Interviewer: The target is a bacterial HicB-like antitoxin domain-containing protein: MKKERYVFPAIFTFDDDGITIEFPDLPGCISCADTLDEAVKNAKEVLGLYLWSMEKDNEQIPEPTPVNNLKLEQNQIPMLIEVWMPLVRHEMDNKAVKKTLTIPQWLNMLAEKHNINFSQVLQEALKDKLGIKDYKHN

The starting nanobody, numbered sequentially, is: QVQLVESGGGLVQPGGSLRLSCAASGFPISKHAMIWVRQAPGKGPEWIAYIVSSKTKFRDDSTKGRFTISRDNAKNTLYLQMTSLKPEDTALYYCARGFDWLLGDEYRGPGTQVTVSS

This is the structural model for those sequences.
Amino acid sequence: MKKERYVFPAIFTFDDDGITIEFPDLPGCISCADTLDEAVKNAKEVLGLYLWSMEKDNEQIPEPTPVNNLKLEQNQIPMLIEVWMPLVRHEMDNKAVKKTLTIPQWLNMLAEKHNINFSQVLQEALKDKLGIKDYKHN
Amino acid sequence: QVQLVESGGGLVQPGGSLRLSCAASGFPISKHAMIWVRQAPGKGPEWIAYIVSSKTKFRDDSTKGRFTISRDNAKNTLYLQMTSLKPEDTALYYCARGFDWLLGDEYRGPGTQVTVSS
């Protein structure tokens, strides 16, 4: 069904102020780094995020350009970047988000006095409302 | 805490100019790709331009040559200089670090409204 593994060529551009990471097949899929080791790590992260976003939006993921077809300048090198999408999807599904809410002052003061974990209580309430049964891990 | 705050929007006549600012705190913009995104009424978000190191790129020719993206690392501030504004440039403009804007509204600034009235 969904493809589990992708390999895309990145172009690493070396300048005085660092390394720029771009993916020719994925417009705007960009990052940067100060060292080559960081550049490889950052390239994997941004590629995974970009592909995850395309999957969530039901966009067609393009075929990678063969690395030998890339047109490179003197200060550029190609790098094949691999991502394992099941790991990326798992990480993104579990990523916490912030929500700004208001509650009555009397309730807030009482909850703080009893050291209530607002995030935990909210998550449990939402799972109950949605019929999700993993709440016994509370 | 990472925070991005845009300013400089407003109502402007066609052909006018605006300079948008994005003040960042909680991280150094010099160490990240920084991007301007806009969202017109009833449409999805559209990235416009990014800056990484000293290099810039625009999504398409419709804004290239009219808009300039820049940053001041000492002030930790990203800029978008817009000239020759057209009614189709009317949108909410916001900045983000890399692709964080795809993760939700907590990963971007609240935006600044640009309205170009014909």

Designer: All structures and binding effects here are predictions; no binder has been made or tested.

Interviewer: The first trial makes A33V and F99Y in the binder. A33 rests on target I30, and F99 on target V46 and L49. What happens?

Designer: Predicted binding is improved, and this becomes the incumbent. V33 adds target S31 and C32, while Y99 adds packing and a hydrogen bond with target E45. Either substitution could be responsible.

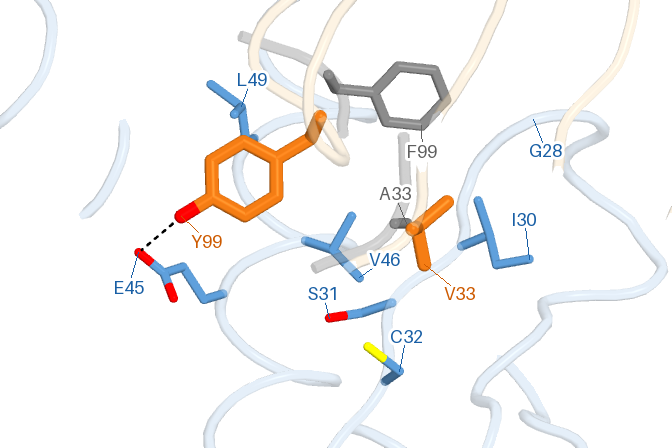
A33V and F99Y near target I30, C32 and E45, with old side chains gray, new ones orange and target residues blue. Here and below, any dashes link polar atoms that lie close in one sampled model; some don't hold up in repeat predictions, and the text doesn't count them.

Interviewer: And Y50W with K55R, in CDR2? Binder Y50 hydrogen-bonds to target E22 and touches target I30; K55 forms a salt bridge with target D15.

Designer: The pair ranks higher and is kept. W50 retains target I30 and hydrogen-bonds to target P27's backbone instead. R55 preserves the bridge and adds target T13. The larger side chains may cover these strands better.

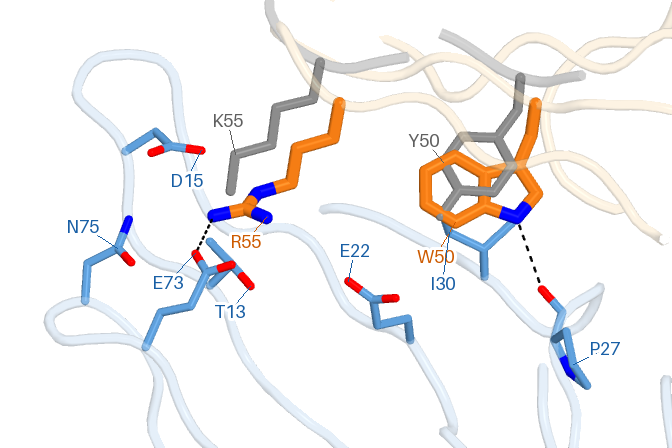
Y50W and K55R near target T13, D15, P27 and I30.

Interviewer: What about I35A with R55Y? I35 has no steady target contact, while R55 meets target T13 and D15.

Designer: A large predicted loss. A35 remains out of contact, and Y55 only grazes target T20. Y99 also trades target E45 and L49 for target Y50. Losing the salt bridge probably matters, though alanine could unsettle the nanobody itself.

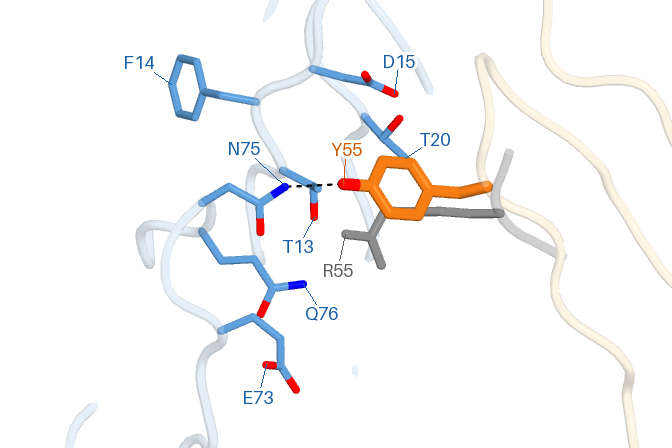
R55Y near target T13, D15 and T20.

Interviewer: Next are W50Y and S53I. W50 engages target P27 and I30, and binder S53 hydrogen-bonds to target D17.

Designer: That ranks lower. Tyrosine returns the hydrogen bond to target E22, and I53 lies against target D15, D17 and G18. A hydrophobic group may suit those acidic neighbors poorly.

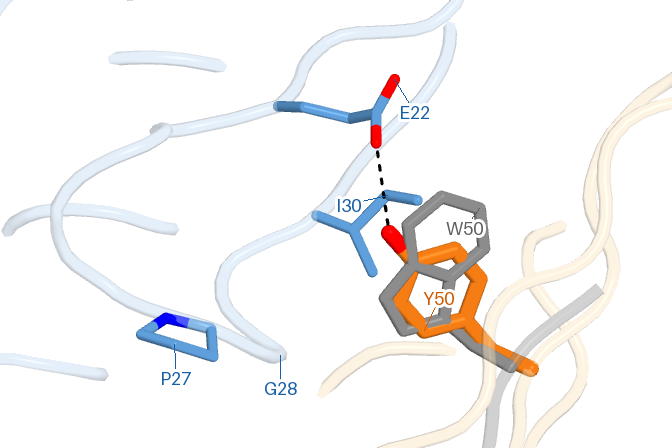
W50Y near target E22, P27 and I30.

Interviewer: How does R55T alone fare, where arginine meets target T13 and D15?

Designer: It is predicted to impair binding. Threonine finds no lasting target contact, suggesting that this position needs reach and positive charge.

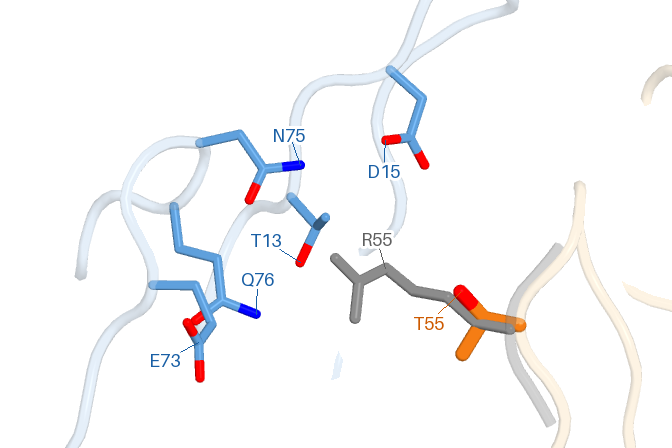
R55T near target T13 and D15.

Interviewer: In CDR3, W101 brushes target G28 and Y50, and Y107 leans on target K95. What do W101H and Y107Q do?

Designer: Predicted binding is reduced. Neither replacement holds a steady target contact. Lost aromatic surface is a plausible cause, at either position or both.

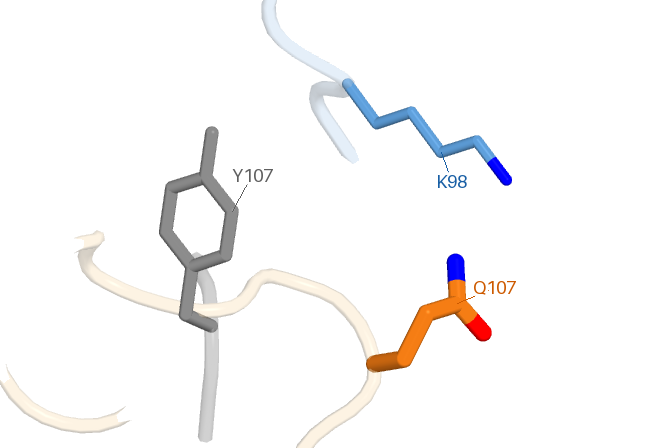
Y107Q near target K98, with the old binder overlaid on the new pose.

Interviewer: And K31N with L103W? K31 grazes target C32, while L103 sits against target L49.

Designer: The calculation disfavors them. N31 still grazes target C32, and W103 adds target M92 and K95, but Y99 loses target E45. The bulky ring may shift CDR3 at a cost its extra contacts cannot repay.

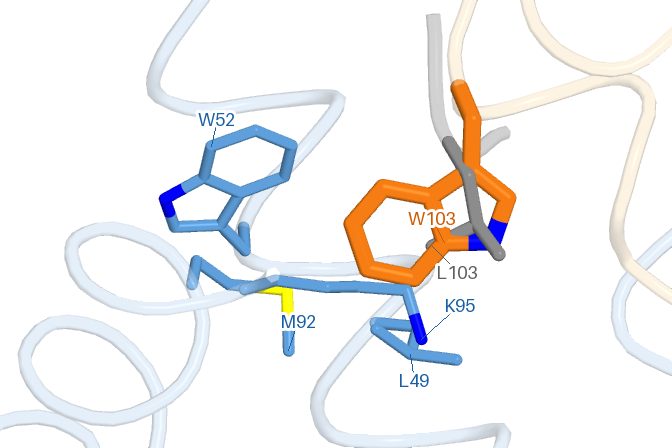
L103W near target L49, M92 and K95.

Interviewer: What about K31M with E106D? The old residues lightly touch target C32 and V97, respectively.

Designer: This is a predicted loss. M31 skims target C32 and D34, and D106 hydrogen-bonds to target K98's backbone. Those contacts don't explain the result.

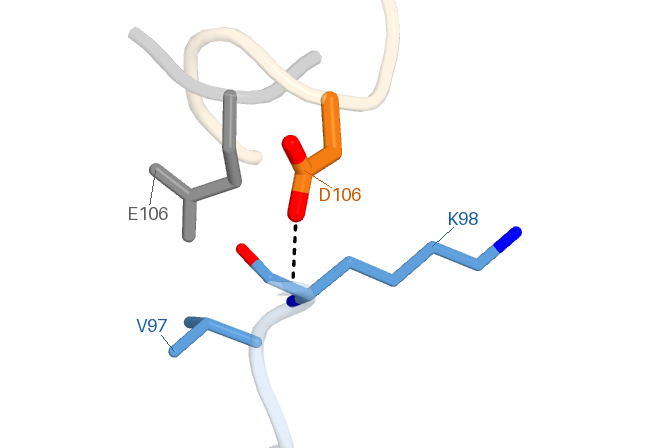
E106D near target V97 and K98.

Interviewer: V33 nestles against target I30, S31 and C32. What happens with V33W?

Designer: It ranks far lower. The binder cannot be placed reliably, so its contacts are uncertain. A site accommodating alanine or valine probably lacks room for tryptophan.

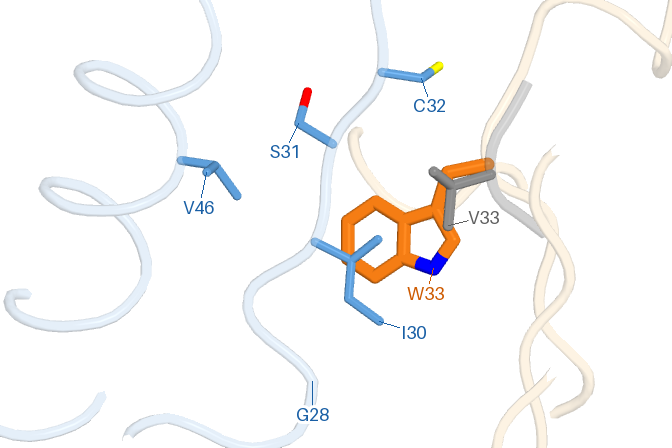
V33W near target I30, S31 and C32.

Interviewer: And S53G, at the binder serine that hydrogen-bonds to target D17?

Designer: Predicted binding is essentially unchanged, so the incumbent stays. Glycine only brushes target D17, while R55 gains packing against target D15. The hydrogen bond may be worth little, or that packing may compensate.

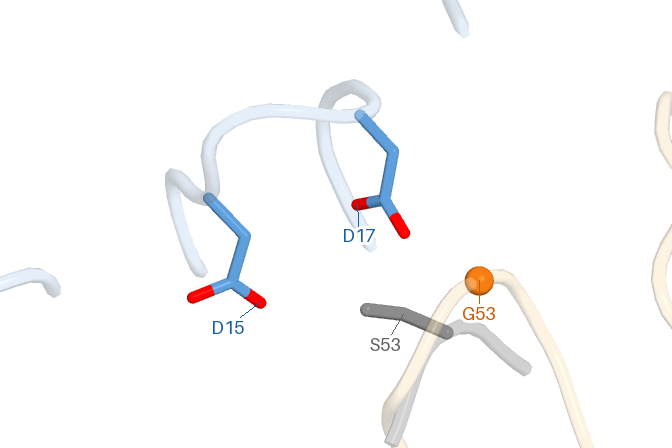
S53G near target D15 and D17.

Interviewer: Next come V52L and R55Y. V52 contacts target T20 and C32; R55 contacts target T13 and D15.

Designer: They are strongly disfavored by the calculation, with no trustworthy arrangement of the complex. Tyrosine cannot form the salt bridge, and leucine may crowd the target strands, but their effects aren't separated.

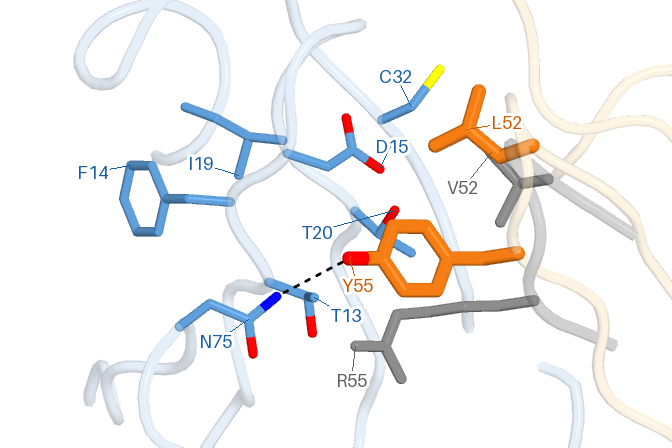
V52L and R55Y near target D15, T20 and C32.

Interviewer: Y99 hydrogen-bonds to target E45 and lies against target E45, V46 and L49. What does Y99L do?

Designer: It brings a large predicted gain and becomes the incumbent. Leucine gives up the hydrogen bond and settles against target C29, V46 and Y50. This largely hydrophobic patch seems to fit a compact, branched side chain better than tyrosine's ring.

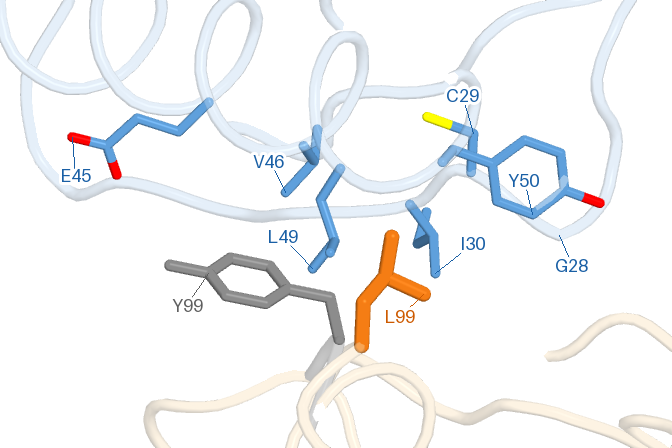
Y99L near target C29, E45, V46 and Y50.

Interviewer: From there, what about L102A with E106M? L102 covers target L49, Y50 and S53, while E106 skims target V97 and K98.

Designer: Predicted binding is sharply reduced. A102 scarcely reaches target S53 and K56, M106 has no stable target contact, and W50 loses the packing it has with target E22 in the incumbent. Uncovering the target helix is a likely cause, although M106 may contribute.

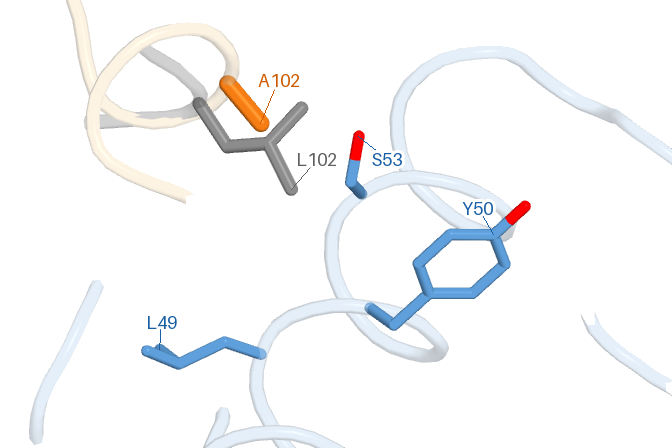
L102A near target L49, Y50 and S53.

Interviewer: Y107 now only grazes target K95. How does Y107D fare?

Designer: It ranks about the same and isn't carried forward. Aspartate makes no steady target contact, and L99 picks up target L49. Position 107 appears peripheral in this incumbent.

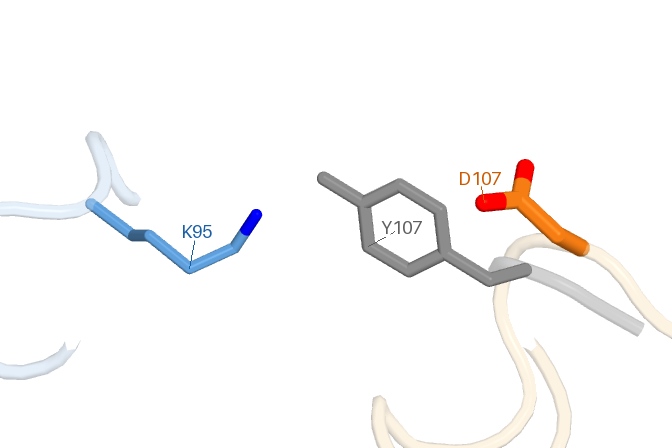
Y107D near target K95.

Interviewer: And W50E with L103M? W50 engages target E22, P27 and I30; L103 touches target L49 and M92.

Designer: The predicted loss is large. M103 keeps both partners, but E50 retains only target I30, and V52 loses target T20. I suspect the glutamate, which drops the backbone hydrogen bond and brings negative charge near target E22, though this trial doesn't isolate it.

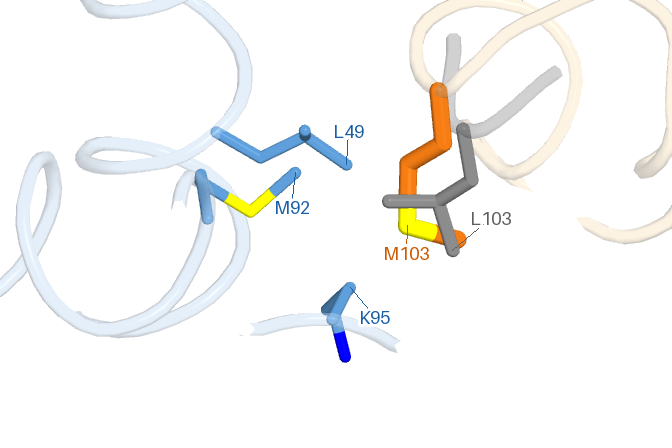
L103M near target L49 and M92.

Interviewer: What about W50Y with L99P? W50 has those same partners, and L99 meets target C29, V46 and Y50.

Designer: Together they rank far lower. Binder Y50 touches target E22 and I30, hydrogen-bonding to the former. P99 contacts target V46 and L49, and R55 loses its salt bridge. Proline's constrained backbone may distort CDR3, but the tyrosine could share the cost.

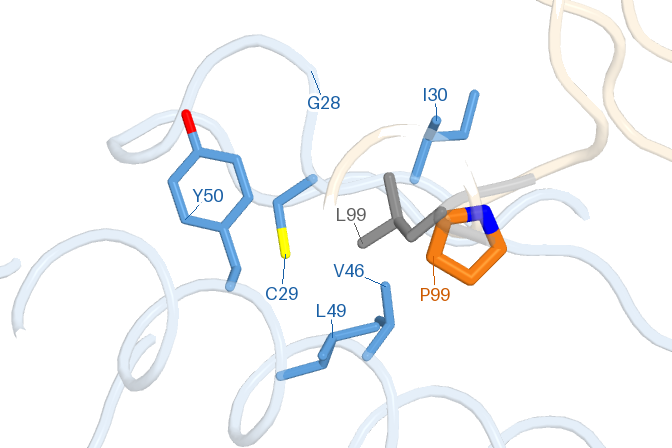
L99P near target C29, V46, L49 and Y50.

Interviewer: Which design ranks best overall?

Designer: The incumbent carrying A33V, Y50W, K55R and F99L relative to the start. Its predicted binding is greatly improved, and its interface is confidently modelled: QVQLVESGGGLVQPGGSLRLSCAASGFPISKHVMIWVRQAPGKGPEWIAWIVSSRTKFRDDSTKGRFTISRDNAKNTLYLQMTSLKPEDTALYYCARGLDWLLGDEYRGPGTQVTVSS

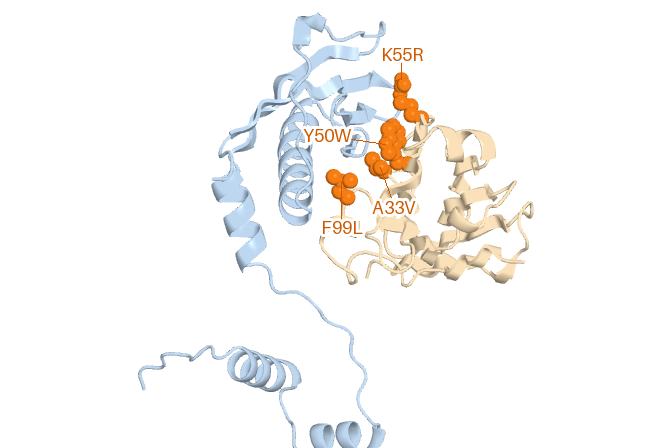
The whole final complex, with the target pale blue, the binder pale orange and side chains differing from the start as orange spheres.

Interviewer: What does this target want from a binder?

Designer: The predictions favor hydrophobic packing with charged partners alongside. Binder leucines 99, 102 and 103 cover the target helix around V46, L49 and Y50. Compact binder valines 33 and 52 fit the strands around target C32, and framework W47 rests on target P27 and G28.

Binder W50 supplies a broad ring against target E22 and I30, plus a hydrogen bond to target P27's backbone. Long, positive binder side chains, R55 and K57, pair with target D15 and E22, respectively. Binder positions 53 and 107 each tolerate at least one substitution.

The predictions argue against great bulk at binder position 33, neutral replacements at 55, and tyrosine over leucine at 99. Paired substitutions also cast doubt on glutamate at 50, proline at 99 and alanine at 102. Here, a close fit appears to count for more than an extra hydrogen bond.